# Reshaping a nanobody against acylphosphatase

A lone phenylalanine sits in a loop just past a helix, the only aromatic residue in a patch rich in acidic side chains. That patch belongs to our target, an acylphosphatase from Verrucomicrobiota, and the binder is a nanobody (VHH).

Target sequence: MTAKNVLYSGRVQGVGFRYSTKRIASGFDVTGWIKNLPDGRVELLAQALEADELEAFLEDIQQSSLSSHIRQREVNAIAAQPNLRGFSILRD

Starting nanobody: EVQLVESGGGVVQPGGSLRLSCVASRITDSSDRRAWYRQTPGNQRDWLATISWDGNSTYADSVKGRFTVSRDNAKNTVYLQMNSLRPEDTALYYCRDGDDRYWGQGTLVTVSS

In silico complex, binder last:
Amino acid sequence: MTAKNVLYSGRVQGVGFRYSTKRIASGFDVTGWIKNLPDGRVELLAQALEADELEAFLEDIQQSSLSSHIRQREVNAIAAQPNLRGFSILRD
Amino acid sequence: EVQLVESGGGVVQPGGSLRLSCVASRITDSSDRRAWYRQTPGNQRDWLATISWDGNSTYADSVKGRFTVSRDNAKNTVYLQMNSLRPEDTALYYCRDGDDRYWGQGTLVTVSS
Repeated sequence: MTAKNVLYSGRVQGVGFRYSTKRIASGFDVTGWIKNLPDGRVELLAQALEADELEAFLEDIQQSSLSSHIRQREVNAIAAQPNLRGFSILRD
Repeated sequence: EVQLVESGGGVVQPGGSLRLSCVASRITDSSDRRAWYRQTPGNQRDWLATISWDGNSTYADSVKGRFTVSRDNAKNTVYLQMNSLRPEDTALYYCRDGDDRYWGQGTLVTVSS
């Protein structure tokens, strides 16, 4: 089980970023969540059993139609969170 | 509810090839990704490949260059072409519909001399 926290900067709120990311997540066996931050960024927490699947998920986001909205992303490894089920959009 | 049916598994010698198929009962409107996994008894399920509606694909390092995923959207079918098969490729192979997170029943591939 491997997990990452990702912060997306750019024109990432109000453009369907969270919805599109959830649709992409359905192509992988990943758990976690995505939410808008008050500072205008989008925060993603994602975890998978295998590191290469998690990286493939993150790369799919970067190569998707969302790519034109992302100015910068910060990727941090974090401890896996065993109580997460599915992939959810969180409210602010 | 989407139903997934894998087929094409069998027994082959090392170095052989197989083509697996995964037929879905319908296309859902919220997901265009399909994926292949495999599993051996007592082990975690291994991700192998994911393909988008447009045919863009990604692969696990363990199968890159040997396996090719493709799709025929008119038939709601995704394929896995497996070449240069090795004994460690012996597993039950699953197709997954990403939108509904459904798994098929699996098709068995055995690679042995």

Every structure and binding effect here is computed, and none is measured. Residues are numbered sequentially along each chain, not by an antibody scheme. Each trial modifies the baseline, meaning the best design so far.

## Trial 1: S30N/T50I/D99Y

These substitutions alter all three binding loops: Ser30 in CDR1, Thr50 in CDR2 and Asp99 in CDR3. The starting nanobody has no reliable placement on the target, so their contacts are unknown.

With S30N/T50I/D99Y, the modelled complex seems more loosely bound. Its placement is also uncertain, leaving no contacts to explain the loss, and the baseline stays.

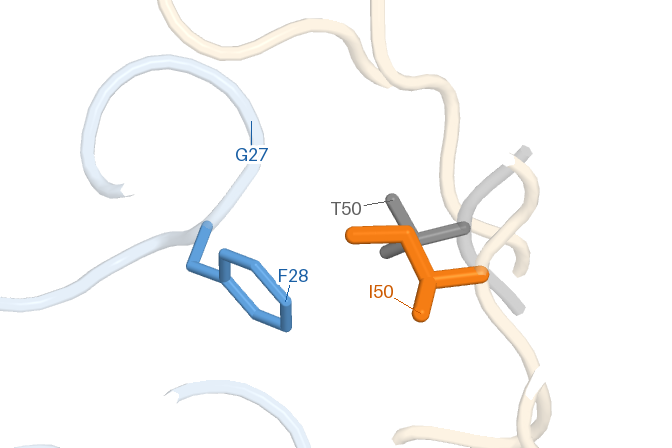
T50I near target Gly27 and Phe28, with the old side chain gray, the new one orange and target residues blue. Only one of the repeated predictions is pictured each time, with dashes for its possible hydrogen bonds; the text goes by what most predictions agree on, which may be fewer bonds.

## Trial 2: S30P/T50A/R96G

Binder Ser30 becomes proline, Thr50 alanine and Arg96 glycine, again with no known partners.

The binder bearing S30P/T50A/R96G is predicted to engage the target less tightly than the baseline does. No dependable structure emerges to show why, and the set is dropped.

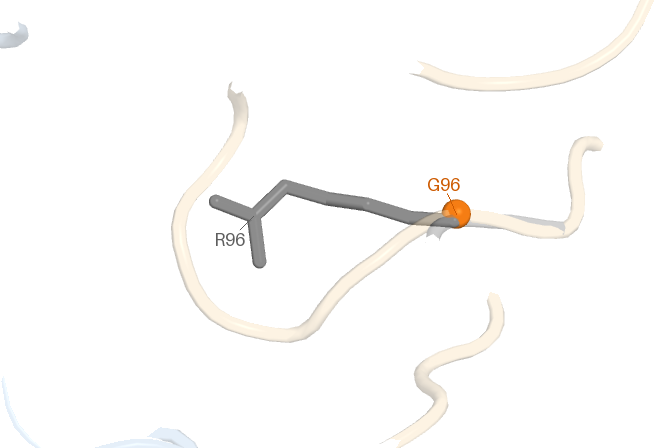
R96G, with the old binder laid onto the new pose and no target residue near enough to draw.

## Trial 3: G98Q/R101Q

Glutamine replaces both Gly98 and Arg101 in CDR3, adding bulk at one position and removing charge at the other.

The G98Q/R101Q variant is expected to show weaker binding than the baseline. Its orientation remains unresolved, and neither substitution is kept.

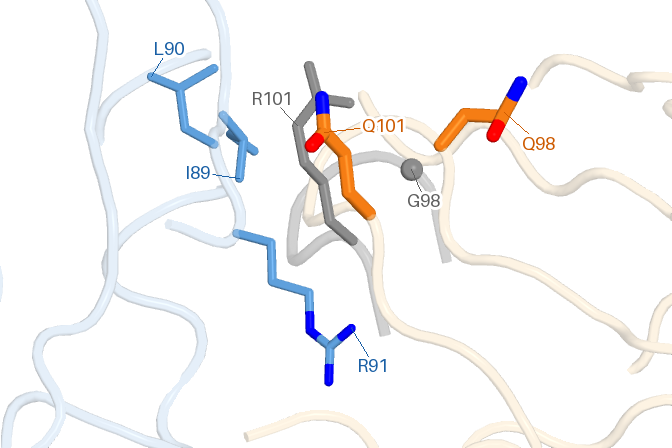
G98Q/R101Q with target Ile89, Leu90 and Arg91, the old binder laid onto the new pose.

## Trial 4: S57A/R101D

Ser57 in CDR2 loses its hydroxyl, while the charge at binder Arg101 is reversed.

With S57A/R101D, the computed complex seems more loosely bound, so the baseline stands. Both variants lacking Arg101 fare worse, but neither isolates that position.

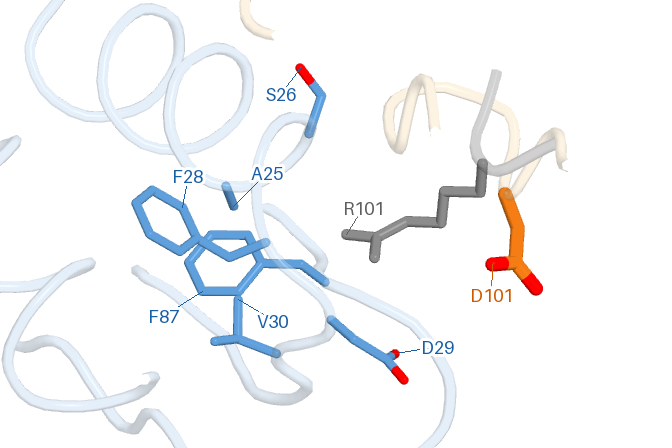
R101D with target Ala25, Ser26, Phe28, Asp29, Val30 and Phe87.

## Trial 5: S31G/A35L

In CDR1, Ser31 shrinks to glycine and Ala35 grows to leucine.

The binder bearing S31G/A35L is predicted to engage the target less tightly than the baseline does. Without a trustworthy pose the cause stays open, and the pair is discarded.

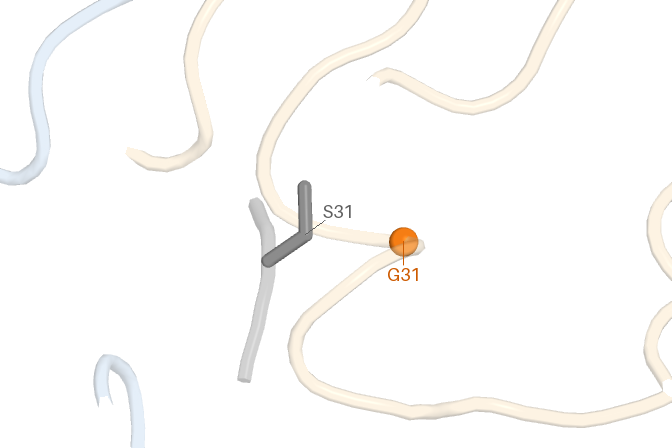
S31G, with the old binder laid onto the new pose and no target residue within drawing range.

## Trial 6: S30Q

Binder Ser30 alone changes, to the longer but still polar glutamine.

The S30Q variant is expected to bind about on par with the baseline. Gln30 finds no lasting partner on the target, which may explain the indifference. Serine stays.

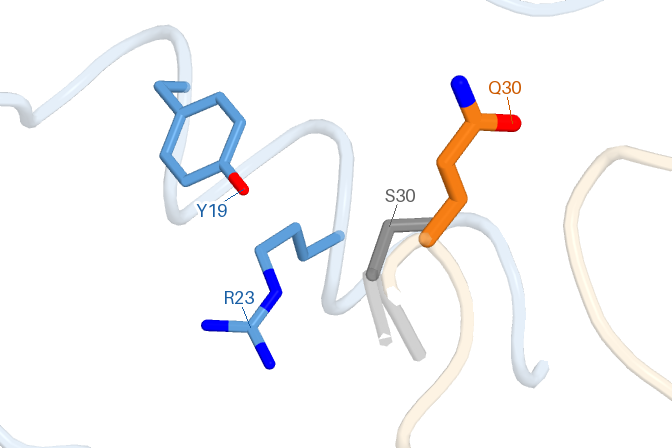
S30Q with target Tyr19 and Arg23.

## Trial 7: T58Y

Thr58 in CDR2, whose contacts are undefined, becomes tyrosine.

With T58Y, the modelled complex seems far more tightly bound, and the nanobody now takes a well-defined position. Tyr58 lies against Ala56, Glu59 and Asp60 of a target helix and hydrogen-bonds to Asp60. The small alanine probably leaves room for the ring, while the carboxylate suits a hydrogen-bond donor. This design becomes the baseline.

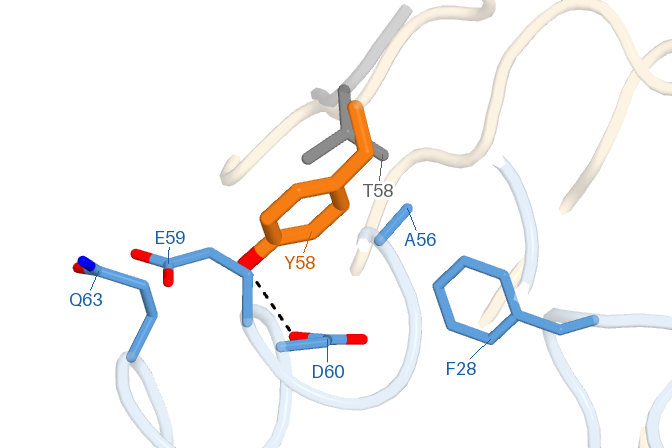
T58Y with target Phe28, Ala56, Glu59, Asp60 and Gln63.

## Trial 8: D32F/G98N/D99K

Before these substitutions, binder Asp32 forms a salt bridge with target Arg23. In CDR3, Gly98 grazes target Ser26, and Asp99 rests against that serine and hydrogen-bonds to it.

The binder bearing D32F/G98N/D99K is predicted to engage the target far less tightly than the baseline does, and its placement becomes uncertain. Losing the aspartates' polar contacts could be responsible, as could crowding at position 98. None is kept.

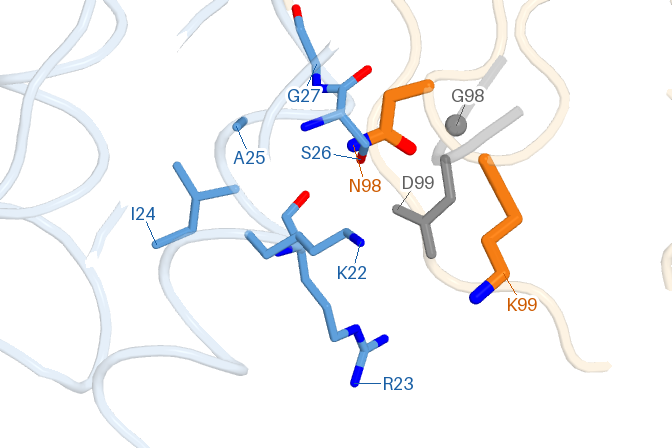
G98N/D99K with target Lys22 through Gly27, the variant laid onto the earlier design's pose.

## Trial 9: G98V

Binder Gly98, in light contact with target Ser26, becomes a branched valine.

The G98V variant is expected to show much weaker binding than the baseline, and it has no settled pose. The loop may need glycine's small size or backbone freedom, which would also fit the earlier variants carrying glutamine or asparagine here. Glycine stays.

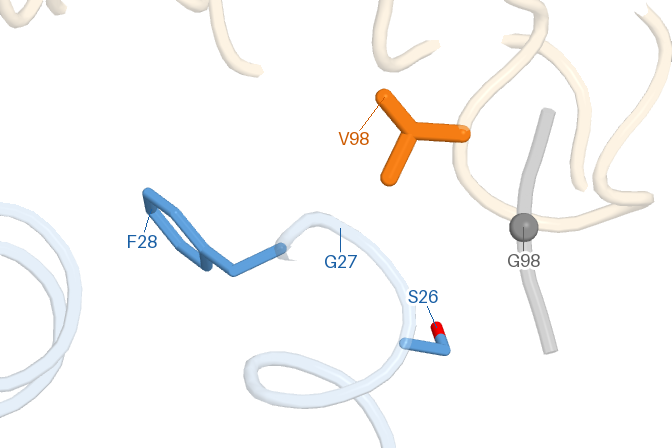
G98V with target Ser26, Gly27 and Phe28.

## Trial 10: T50Y

Tyrosine replaces binder Thr50, which sits against target Gly27 and Phe28 and hydrogen-bonds to the Gly27 backbone.

With T50Y, the computed complex seems more loosely bound. Tyr50 touches the same residues but lacks the hydrogen bond. Binder Arg33 leaves target Ile24 and its salt bridge with Asp60, instead bonding to target Ser26 and approaching the like-charged Arg23. In the framework, Tyr37 loses a hydrogen bond to the target's Asp29 backbone, while the Trp47 backbone gains one to target Glu50. The larger ring apparently disturbs its surroundings, and threonine is retained.

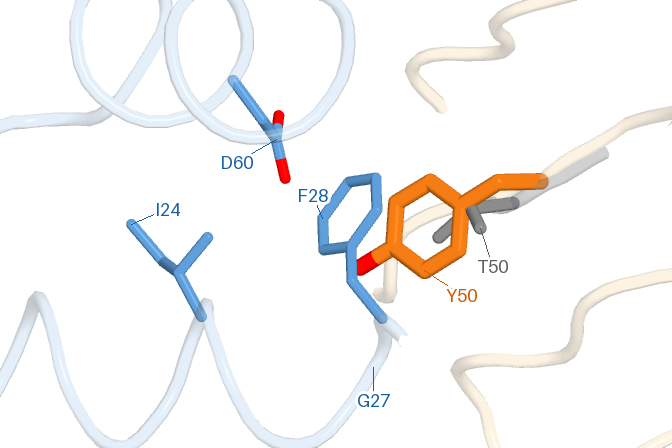
T50Y with target Ile24, Gly27, Phe28 and Asp60.

## Trial 11: R33Y/D99R

Binder Arg33, which leans on target Ile24 and Gly27 and pairs with Asp60, becomes tyrosine. Binder Asp99, hydrogen-bonded to target Ser26, becomes arginine.

The binder bearing R33Y/D99R is predicted to engage the target more tightly than the baseline does. Tyr33 covers target Ile24, Gly27, Phe28 and Asp60 and hydrogen-bonds to the aspartate, whereas Arg99 only brushes target Ser26. The binder's Trp47 backbone gains a bond to target Glu50, though binder Tyr37 and Thr50 lose theirs to the target backbone.

Broader aromatic packing may outweigh the lost salt bridge, but the two substitutions are not tested separately. Both enter the baseline.

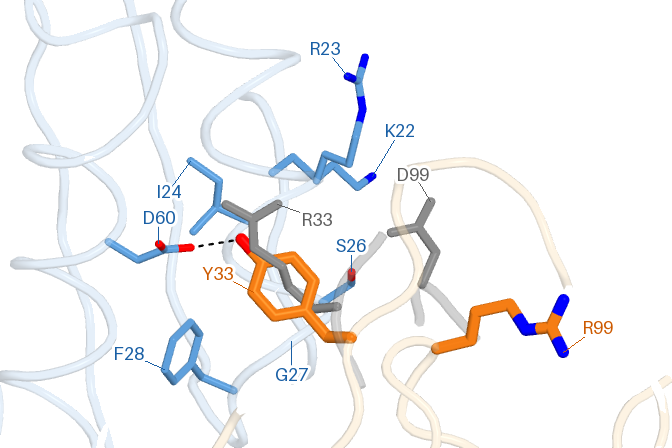
R33Y/D99R with target Lys22, Arg23, Ile24, Ser26, Gly27, Phe28 and Asp60.

## Trial 12: Y58M/D100G

Methionine replaces binder Tyr58, which now contacts target Phe28, Ala56, Glu59 and Asp60 and still hydrogen-bonds to the last. Glycine replaces binder Asp100, which has no regular target partner.

The Y58M/D100G variant is expected to show far weaker binding than the baseline and cannot be placed reliably. Methionine offers neither ring nor hydroxyl, a plausible cause, although glycine could also loosen CDR3. The baseline holds.

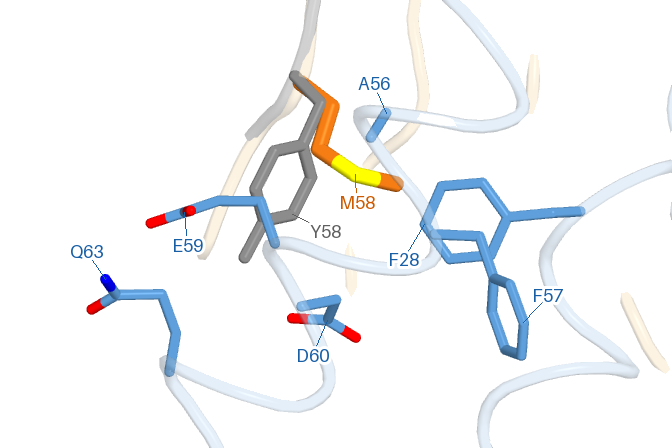
Y58M with target Phe28, Ala56, Phe57, Glu59, Asp60 and Gln63, the variant laid onto the earlier design's pose.

## Trial 13: Y58F/R96E

Binder Tyr58, bonded to target Asp60, keeps its ring but sheds its hydroxyl. Binder Arg96, which hydrogen-bonds to the target's Ser26 backbone, becomes glutamate.

With Y58F/R96E, the modelled complex seems far more loosely bound and loses its defined arrangement. Each substitution removes a hydrogen-bond donor, and Glu96 adds negative charge toward an acidic site, so either could be responsible. Both are dropped.

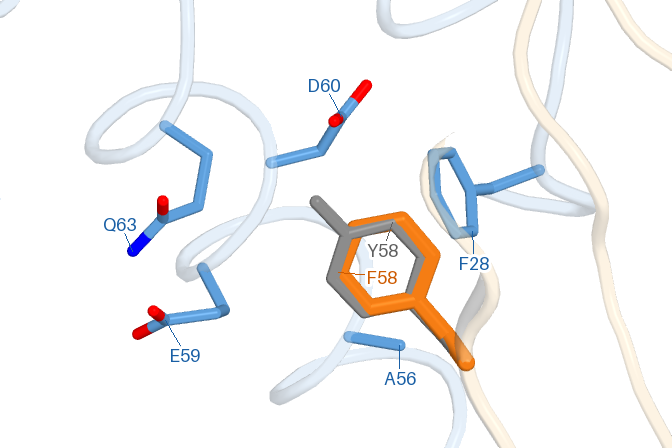
Y58F with target Phe28, Ala56, Glu59, Asp60 and Gln63, the variant laid onto the earlier design's pose.

## Trial 14: R34M/D54E/N56R

Of the binder residues replaced here, Arg34 and Asp54 make no consistent target contact, and Asn56 just reaches target Asp60 and Gln63.

The binder bearing R34M/D54E/N56R is predicted to engage the target more tightly than the baseline does. Arg56 forms a salt bridge with target Asp60 and lies along Gln63 and Ser64, while binder Met34 and Glu54 remain unengaged. Binder Thr50 regains its bond to target Gly27, and target Phe28 exchanges contact with binder Tyr33 for Trp47.

Arginine's reach and charge are the likeliest explanation, though its companions may act indirectly. All three join the baseline.

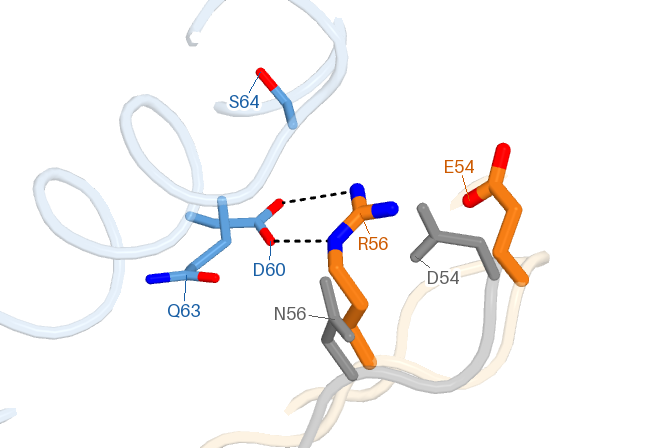
D54E/N56R with target Asp60, Gln63 and Ser64.

## Trial 15: T28D

Thr28 in CDR1, which has no persistent target contact, becomes aspartate.

The T28D variant is expected to show binding roughly on par with the baseline. Asp28 is equally unengaged, so its charge probably matters little. Threonine stays.

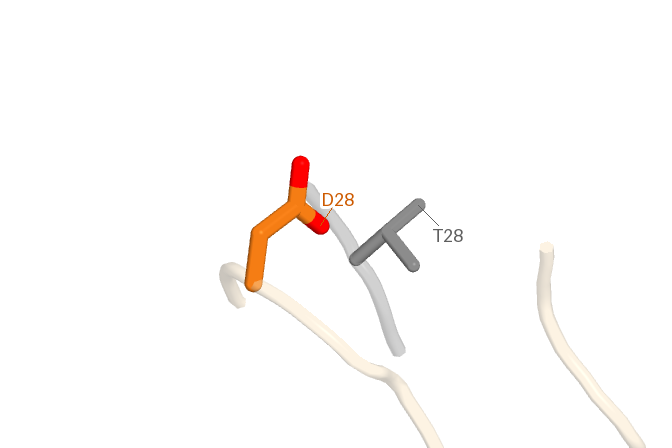
T28D, with the old binder laid onto the new pose and no target residue close enough to show.

## Trial 16: R56L

Leucine replaces binder Arg56, which pairs with target Asp60 and rests on Gln63 and Ser64.

With R56L, the computed complex seems far more loosely bound. Leu56 only skims target Asp60 and Gln63, and binder Trp47 leaves target Phe28, although binder Arg96 gains a bond to the target's Ser26 backbone. This single substitution suggests that the position benefits from length and positive charge, both of which leucine lacks. Arginine stays.

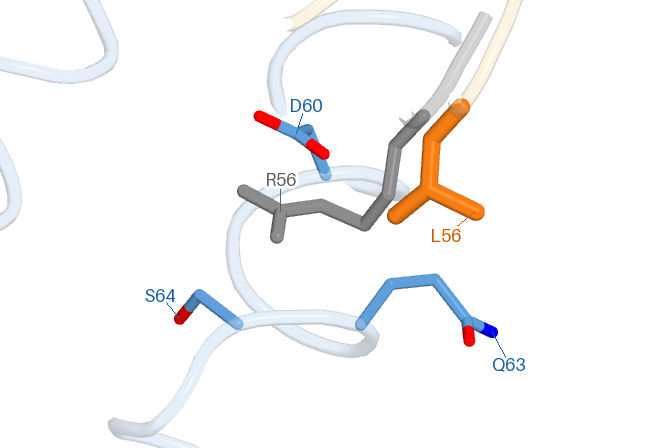
R56L with target Asp60, Gln63 and Ser64.

## The resulting design

The best design comes from trial 14 and carries R33Y/R34M/D54E/N56R/T58Y/D99R. It is predicted to bind far more tightly than the start, through a confidently modelled interface.

Final nanobody: EVQLVESGGGVVQPGGSLRLSCVASRITDSSDYMAWYRQTPGNQRDWLATISWEGRSYYADSVKGRFTVSRDNAKNTVYLQMNSLRPEDTALYYCRDGRDRYWGQGTLVTVSS

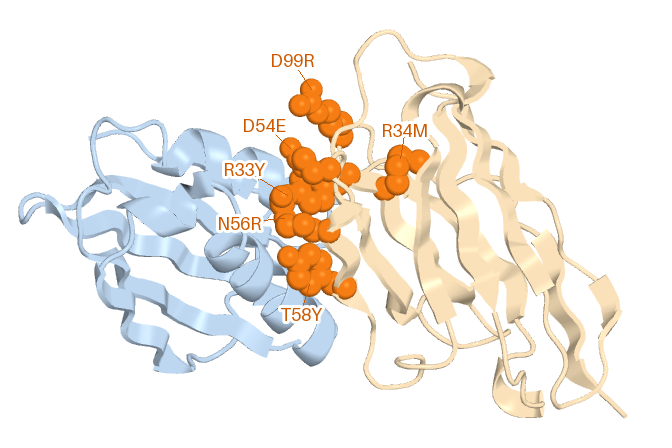
The final complex, with the target pale blue, the binder pale orange and side chains that differ from the start as orange spheres.

## What this target wants

The predictions favor surrounding target Asp60 with side chains that both pack and donate hydrogen bonds: tyrosines at binder positions 33 and 58, and arginine at 56. Single substitutions support Tyr58 and Arg56, while Tyr33 is supported only together with Arg99.

Beside target Ser26, Gly27 and Phe28, they favor small binder residues, namely Gly98 and the backbone-bonding Thr50. Binder Asp32 pairs with target Arg23. The framework also takes part, though no trial tests it: Tyr37 bonds to target Asp29 and Glu53, and Trp47 covers target Phe28, Asp52, Glu53 and Ala56.

The predictions argue against bulk at binder positions 50 and 98 and against trading Arg56 for a shorter hydrophobic residue. Less directly, since the evidence comes from combined substitutions, they also discourage removing the binder's Asp32, its Arg96 or the hydroxyl of its Tyr58.